# An antibody Fv against a bacterial HNH endonuclease

The starting design is an antibody Fv modelled against a mostly loop-built surface of a bacterial HNH endonuclease.

Target: MNTENKTFNIVEAAKAQKQYCDENPSPHFAPTSGRCWSCSRNIYEAVNHKGSEWNGVKYPDYVTGISVEKAGRELVTGCPHCNRSYCD

Starting design: VH: QVQLQQSGPRLVRPSQTLSLTCAISGDSISGDDSPLSWIRQSPSRGLEWLGRTIPYLSPRNKYAVSVESRITVNPDTSRNQFTLQLNSVTPEDTALYYCARQDADIETNELTFYWGQGTLVTVSS VL: QSALTQPASVSGSPGQSITISCTGTSSDVGDPVNVHWYQQHPDKAPKVLLYEDSKRPSGVSSRFSGSKSGNTASLTISGLQAEDQADYHCQSVDSGGEQVFGGGTKLTVL

Backbone model:
């Protein structure tokens, strides 16, 4: 039950989201393969971003992407990389 | 093995509609992760993306702004093909037209790109 | 119109390495936007060489490599061979979701 652990695996996350939508009568809004229709990056891929400095404030490195755990637990409605919505 | 076969006329008069068909063998076009595109190439503009369709997406089509008012791309899942219609053509629409398909392999996350053989369309009186 | 800038021509001798640049903006080449590279021989359809900046499809030689820094993507061809003489195109997706191509680079192998 450590919800802070994140597993990034494109194949497993895509299967997890399909299973989530099968078990919860929700539309499957996200692309079946995880490939974003807008930016073409896979939404389940971990993408590392270097930190920056803005108005004298330093921001740390961070990761975008949808973990296997998140894909199995909730409905995915947008791209974590480019913020495209899939549910409008 | 997926193959894309193009057909359509090679000569179109100005003001008429250019219509091309891309037939696909070796796999279905009914998935939501295989964009089906039209791309053209001319000496003056190089490669130019015209638009694409993803048959199950809503809205299913996306078009280049430069041709948006004149273009229609229609999938036909029952015939496993998709078409380009470009209205009100001018000599500037003379180009080599390609259809293309991009597949994502769910098991490997690899992309595979397929192109038709190309159709040279001349717009002339 | 080409939204992405490539050199019009590049040349090299057999065995050498050459690099072709593709420059755009933070919204069409910069991360997280993917850049693809195509090789096109005369009278042939383009063939993908690299996708997602640097990934090689099955069957593409490891002599082709890609990188991206800021708003510039680069295709590097090492161990240049006569058959590498072709046109090379980069392609990305702009903020409006349209695919955009570079103007193309003609590589001559001397």
């Amino acid at each position: 039950m450590n919800t802070e652990n994140k597993t990034f695996n494109i194949v497993e996350a895509a299967k997890a989201q399909k299973q989530y939508c099968d078990e919860n009568p929700s539309p499957h809004f996200a692309p079946t393969s995880g490939r974003c229709w807008s930016c073409s990056r896979n939404i389940y891929e971990a993408v590392n971003h270097k930190g920056s400095e803005w108005n004298g404030v330093k921001y740390p490195d961070y990761v975008t992407g949808i973990s296997v755990e998140k894909a199995g637990r909730e409905l995915v409605t947008g791209c974590p990389h480019c913020n495209r919505s899939y549910c409008d | 093995q997926v193959q894309l076969q193009q057909s359509g006329p090679r000569l179109v008069r100005p003001s008429q509609t250019l219509s091309l068909t891309c037939a696909i063998s070796g796999d279905s076009i009914s998935g939501d992760d295989s964009p089906l595109s039209w791309i053209r190439q001319s000496p003056s503009r190089g490669l130019e993306w015209l638009g694409r369709t993803i048959p199950y997406l809503s809205p299913r089509n996306k078009y280049a702004v430069s041709v948006e008012s004149r273009i229609t791309v229609n999938p036909d899942t029952s015939r496993n093909q998709f078409t380009l219609q470009l209205n009100s053509v001018t000599p500037e629409d003379t180009a080599l037209y390609y259809c293309a398909r991009q597949d994502a392999d769910i098991e490997t996350n690899e992309l595979t790109f397929y192109w038709g053989q190309g159709t040279l369309v001349t717009v002339s009186s | 119109q080409s939204a992405l800038t490539q050199p019009a021509s590049v040349s090299g001798s057999p065995g050498q390495s050459i690099t072709i640049s593709c420059t755009g903006t933070s919204s069409d080449v910069g991360d997280p936007v993917n850049v693809h590279w195509y090789q096109q021989h005369p009278d042939k359809a383009p063939k993908v060489l690299l996708y997602e900046d640097s990934k090689r499809p099955s069957g593409v030689s490891s002599r082709f490599s890609g990188s991206k820094s800021g708003n510039t993507a680069s295709l590097t061809i090492s161990g240049l061979q006569a058959e590498d003489q072709a046109d090379y195109h980069c392609q990305s997706v702009d903020s409006g979701g349209e695919q955009v191509f570079g103007g193309g680079t003609k590589l001559t192998v001397l």

H: and L: mark the heavy and light chains, each numbered sequentially; unprefixed residues are the target's. All structures and outcomes are computed, not measured.

In CDR-H3, H:Asn109 hydrogen-bonds to Arg35 and Asn42 and rests against Ile10. Arg35 also touches H:Leu111 and forms a salt bridge with L:Glu52. H:Asp32, H:Ile54 and H:Leu57 meet Trp37, while CDR-L1 hydrogen-bonds to Arg41. Each mutant is compared with the reference, the best design so far, and only improvements carry forward.

## Arg35 and its surroundings

What is the net effect of serine in place of H:Asp32 and histidine in place of H:Asn109?

Result: A large predicted loss in binding. No reliable pose emerges. Serine may fall short of Thr32, which aspartate hydrogen-bonds, and histidine may not fit asparagine's site.

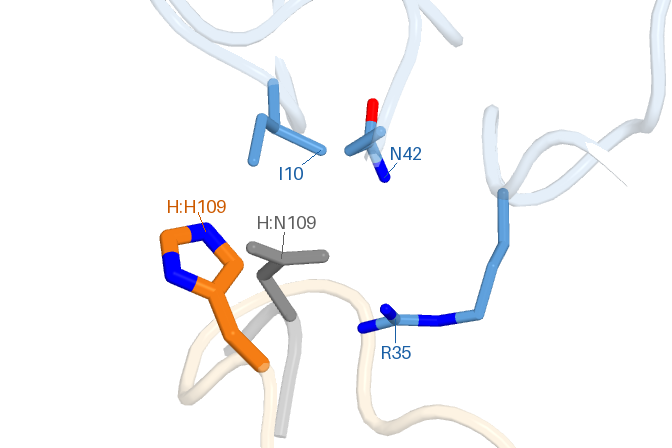
Histidine in place of H:Asn109, with the old side chain gray, the new orange, and target Ile10, Arg35 and Asn42 blue. These views use one predicted model apiece and draw its polar contacts as dashes; the description keeps to bonds found in a majority of the models.

With phenylalanine in place of H:Leu111, threonine in place of L:Tyr51 and arginine in place of L:Glu52, is binding tightened or loosened?

Result: Greatly loosened, by prediction. The pose is uncertain, but all three positions border Arg35, and reversing its partner's charge probably brings repulsion.

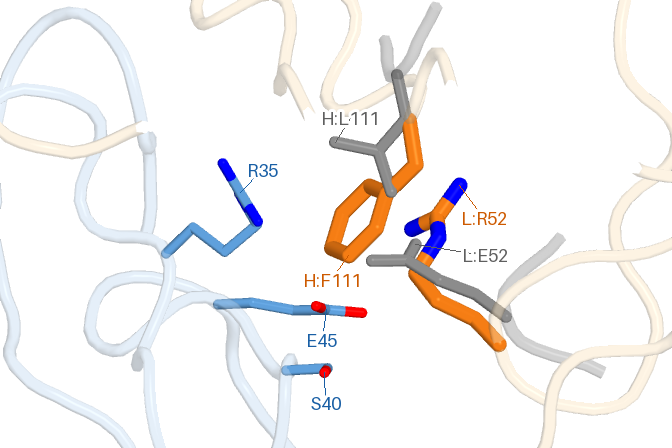
Phenylalanine at H:111 and arginine at L:52, with Arg35 and Glu45.

Is the binder improved by arginine in place of H:Asn109 and valine in place of H:Leu111?

Result: It appears not; modelled binding worsens sharply. No dependable complex forms. Arginine may repel Arg35, and the shorter valine may cover it poorly.

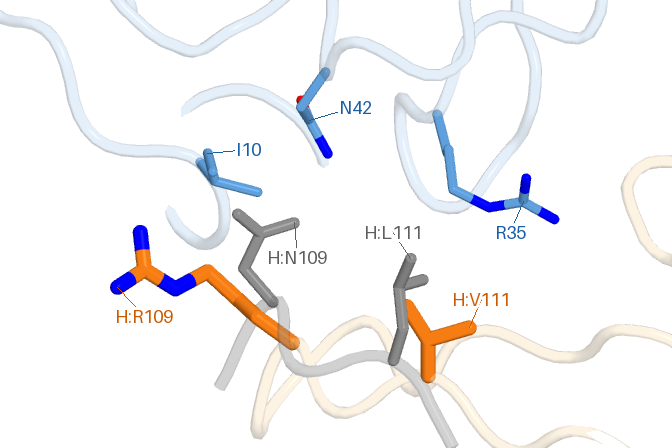
Arginine at H:109 and valine at H:111, with Arg35 and Asn42.

Do glutamate in place of H:Asp32, proline in place of H:Ala104 and isoleucine in place of H:Leu111 leave the target bound more firmly?

Result: No, about as firmly in the model. Glutamate keeps a hydrogen bond to Thr32 but loses Trp37. Proline settles against Ser33 and Arg35, and isoleucine preserves leucine's Arg35 contact, so gains may offset losses.

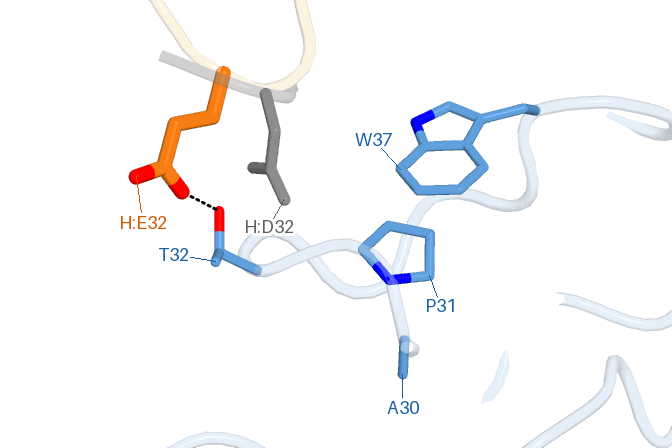
Glutamate at H:32, with Thr32 and Trp37.

Do glutamate in place of H:Asn109 and tyrosine in place of L:Val93 improve or worsen binding?

Result: They worsen predicted binding. The placement is unreliable. Glutamate lacks asparagine's hydrogen-bond donor, and tyrosine may crowd Ser38 and Ser40, which valine only grazes.

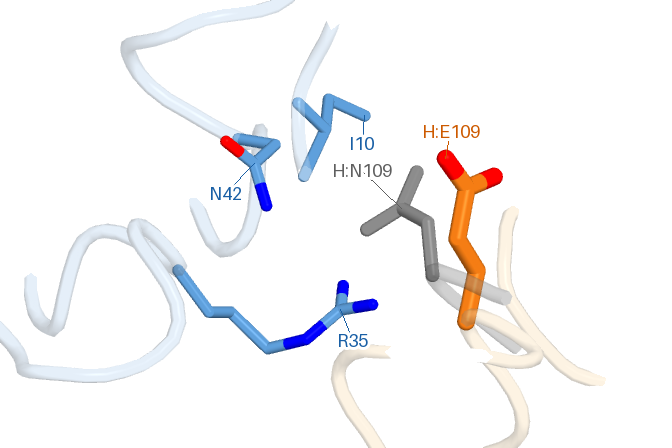
Glutamate at H:109, with Ile10, Arg35 and Asn42.

What is the net effect of serine in place of both H:Ala104 and H:Thr108?

Result: Essentially none is predicted. H:Ser104 lies more closely against Arg35, while H:Ser108 gives up a marginal touch on Val11. H:Ile106 picks up Ile10 and Val11 without evident benefit.

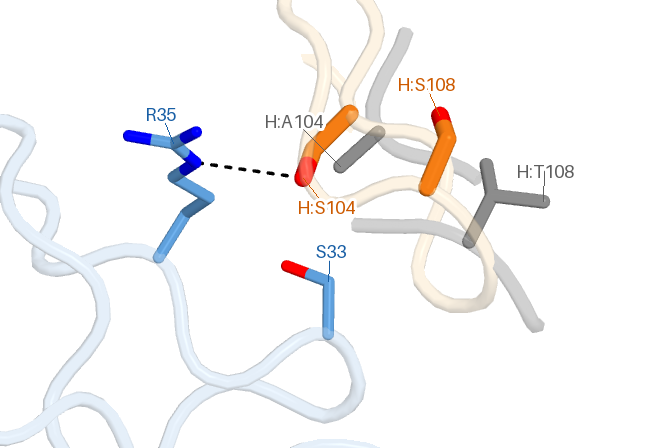
Serines at H:104 and H:108, with Ser33 and Arg35.

With methionine in place of H:Asn109 and glutamate in place of H:Leu111, is binding tightened or loosened?

Result: Much loosened, the computation suggests. It finds no convincing pose. Methionine cannot reproduce the amide's hydrogen bonds, and a charge complementary to Arg35 apparently fails to compensate.

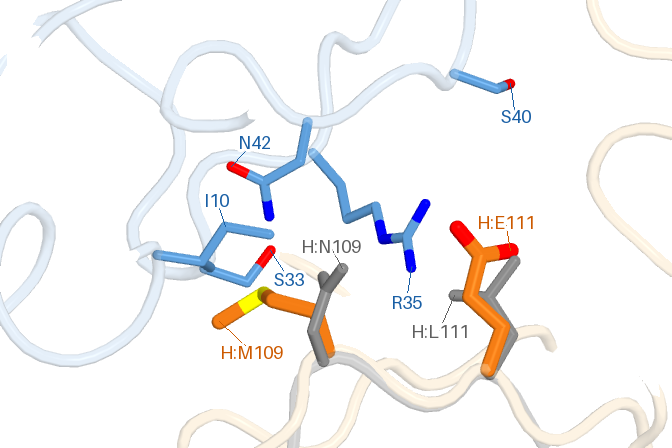
Methionine at H:109 and glutamate at H:111, overlaid on the earlier pose beside Arg35 and Asn42.

Is the binder improved by threonine in place of H:Leu111 and arginine in place of L:Asp53?

Result: It appears not; expected binding falls steeply. The pose is unresolved. Threonine offers Arg35 less nonpolar surface, and the new arginine may repel nearby Arg41.

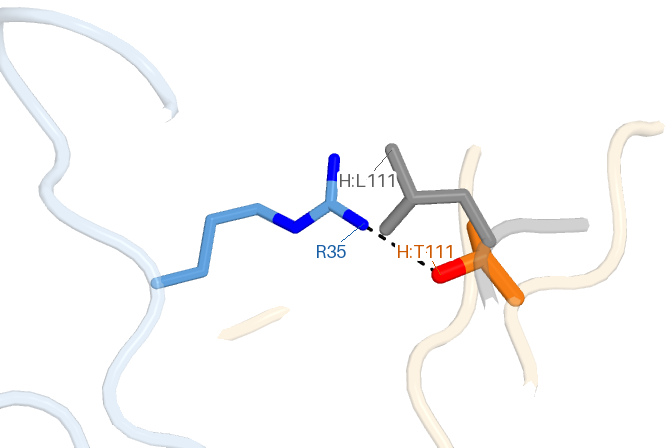
Threonine at H:111, with Arg35.

## The target helix and neighbouring loops

Do leucine in place of H:Ile106 and arginine in place of L:Lys55 leave the target bound more firmly?

Result: Yes, more firmly by prediction, and this mutant becomes the reference. Leucine keeps Ser33 and adds Ile10, Val11 and Ala14, a hydrophobic patch on the helix. Arginine, like lysine, sits near the similarly charged Arg35. The new packing is a plausible explanation, though neither mutation is tested alone.

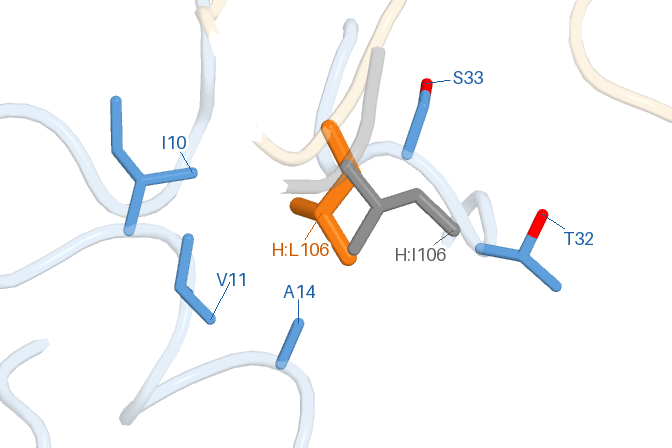
Leucine at H:106, with Ile10, Val11, Ala14 and Ser33.

Do isoleucine in place of H:Leu106 and arginine in place of H:Glu107 improve or worsen binding?

Result: They worsen modelled binding. Isoleucine, which branches nearer the backbone, loses Val11 and Ala14, and arginine only brushes Val11 where glutamate rests against it. Poorer helix coverage may be responsible.

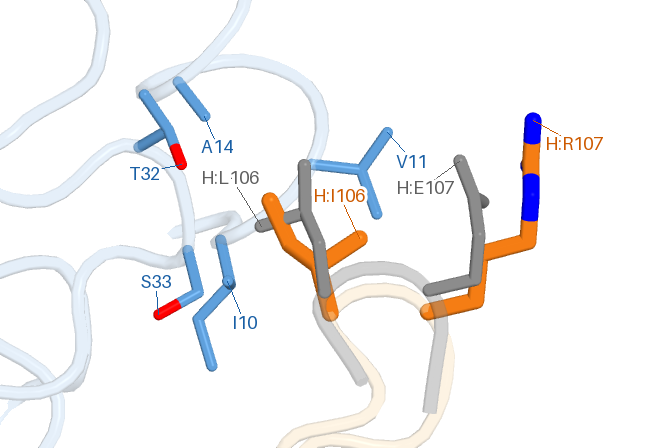
Isoleucine at H:106 and arginine at H:107, with Ile10, Val11 and Ala14.

What is the net effect of isoleucine in place of H:Asn109, lysine in place of H:Leu111 and valine in place of L:Pro32?

Result: A large computed loss in binding. No trustworthy pose remains. Isoleucine removes the amide that bonds Arg35 and Asn42, lysine may repel Arg35, and valine may disturb proline's contacts with Arg41 and His49.

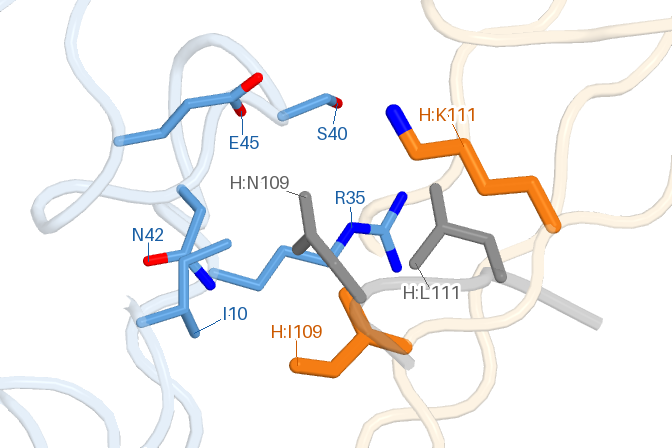
Isoleucine at H:109 and lysine at H:111, with Arg35 and Asn42.

With histidine in place of H:Tyr56, alanine in place of L:Asn34 and aspartate in place of L:Gly97, is binding tightened or loosened?

Result: Tightened, by the look of the model; all three join the reference. Alanine trades a hydrogen bond to Arg41 for a backbone-to-backbone bond with Cys39, perhaps because its small size allows a closer approach. Where glycine barely reaches Ser38, aspartate hydrogen-bonds to it and forms a salt bridge with Arg84. Neither residue at H:56 makes steady contact.

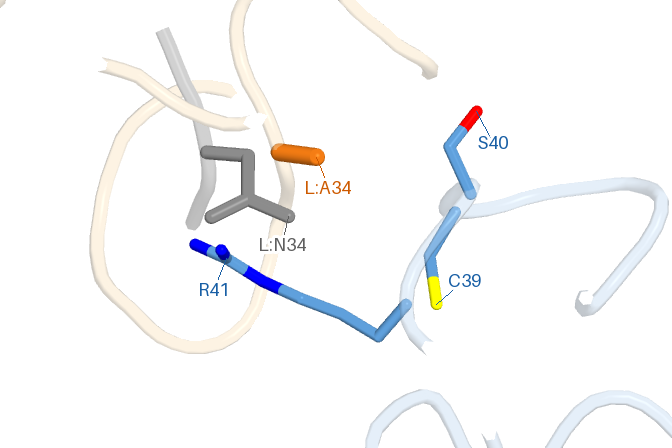
Alanine at L:34, with Cys39, Ser40 and Arg41.

Is the binder improved by glutamine in place of H:Ala104 and tyrosine in place of H:Asn109?

Result: It appears not; predicted binding worsens. Tyrosine lies against Ile10 and Val11 but forfeits hydrogen bonds to Arg35, Asn42 and Glu45. Glutamine picks up Arg35 and Asn42, yet H:Leu106 loses the helix, possibly displaced by the ring.

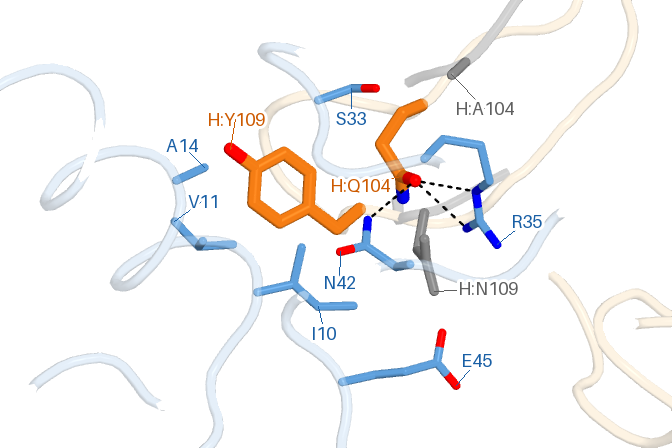
Glutamine at H:104 and tyrosine at H:109, with Ile10, Val11, Arg35 and Asn42.

## Trp37 and the light-chain side

Do arginine in place of H:Ile54 and lysine in place of H:Glu110 leave the target bound more firmly?

Result: No, less firmly in the model. Arginine still meets Trp37, and lysine loses only a glancing contact with Arg35. The contacts explain little, though added positive charge may suit this arginine-rich surface poorly.

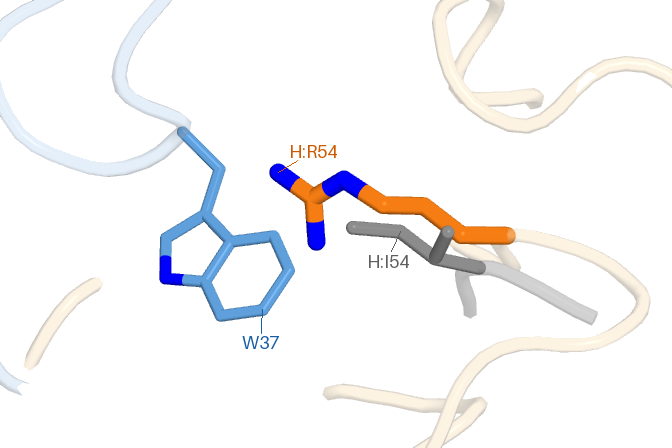
Arginine at H:54, with Trp37.

Do isoleucine in place of H:Pro35 and asparagine in place of L:Pro32 improve or worsen binding?

Result: They improve predicted binding, and both are kept. Isoleucine presses against Trp37, which proline only skims. Asparagine retains the backbone hydrogen bond to Arg41 but loses His81. Better burial of the tryptophan may outweigh other lost Arg41 contacts, although the mutations' contributions cannot be separated.

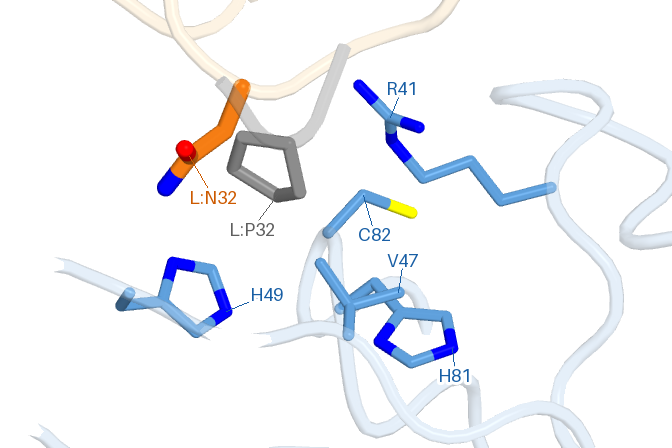
Asparagine at L:32, with Arg41, His49 and His81.

What is the net effect of tyrosine in place of L:Glu52 and tryptophan in place of L:Asp97?

Result: A large loss in expected binding. The Fv cannot be placed reliably, probably because neutral rings cannot replace the salt bridges from L:Glu52 to Arg35 and Arg41, and from L:Asp97 to Arg84.

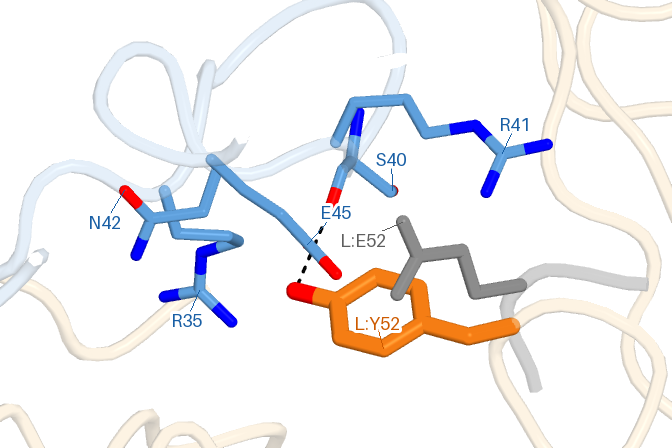
Tyrosine at L:52, with Arg35, Arg41 and Glu45.

With valine in place of H:Glu107 and glutamine in place of both L:Val93 and L:Ser95, is binding tightened or loosened?

Result: Loosened, by prediction. Valine scarcely reaches Val11. The glutamines find hydrogen bonds to Trp37 and Ser38, but backbone bonds to Arg84, Cys39 and Arg41 disappear, as does L:Asp53's salt bridge to Arg41. The longer side chains may push the light chain out of position.

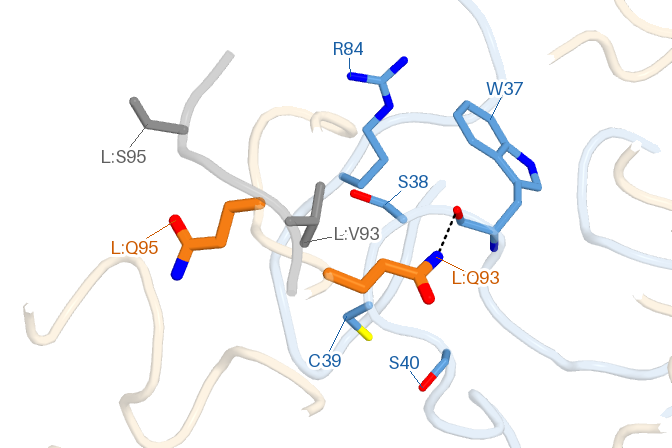
Glutamines at L:93 and L:95, with Trp37, Ser38, Cys39 and Arg84.

## The whole interface

The best design, predicted to bind far better than the start, carries H:Ile35, H:His56, H:Leu106, L:Asn32, L:Ala34, L:Arg55 and L:Asp97.

Final design: VH: QVQLQQSGPRLVRPSQTLSLTCAISGDSISGDDSILSWIRQSPSRGLEWLGRTIPHLSPRNKYAVSVESRITVNPDTSRNQFTLQLNSVTPEDTALYYCARQDADLETNELTFYWGQGTLVTVSS VL: QSALTQPASVSGSPGQSITISCTGTSSDVGDNVAVHWYQQHPDKAPKVLLYEDSRRPSGVSSRFSGSKSGNTASLTISGLQAEDQADYHCQSVDSGDEQVFGGGTKLTVL

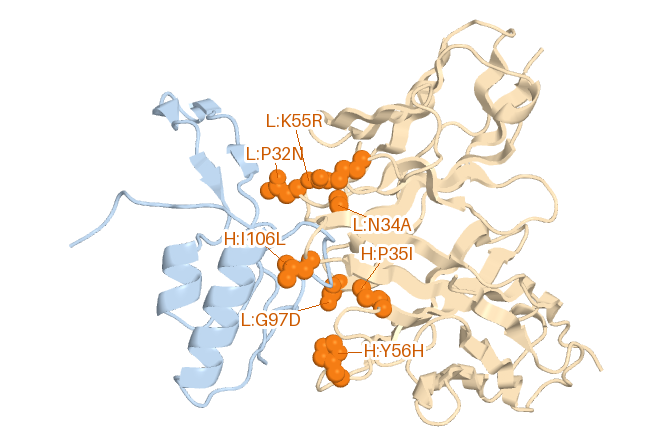
The final complex, target pale blue and binder pale orange, with side chains that differ from the start as orange spheres.

Around Arg35, the predictions favor asparagine at H:109 for hydrogen bonding, leucine or isoleucine at H:111, and a compact residue at H:104. They favor hydrophobic cover from H:Leu106 on the helix and from H:Ile35, H:Ile54 and H:Leu57 on Trp37. On the light chain, they favor acidic residues at L:52, L:53 and L:97 facing the target's arginines, with small side chains at L:34, L:93 and L:95.

Because mutations come in groups, these preferences are inferences. The predictions argue against replacing H:Asn109, putting polar or charged residues at H:111, crowding the loop around Ser38, or exchanging the arginines' acidic partners for positive or aromatic side chains.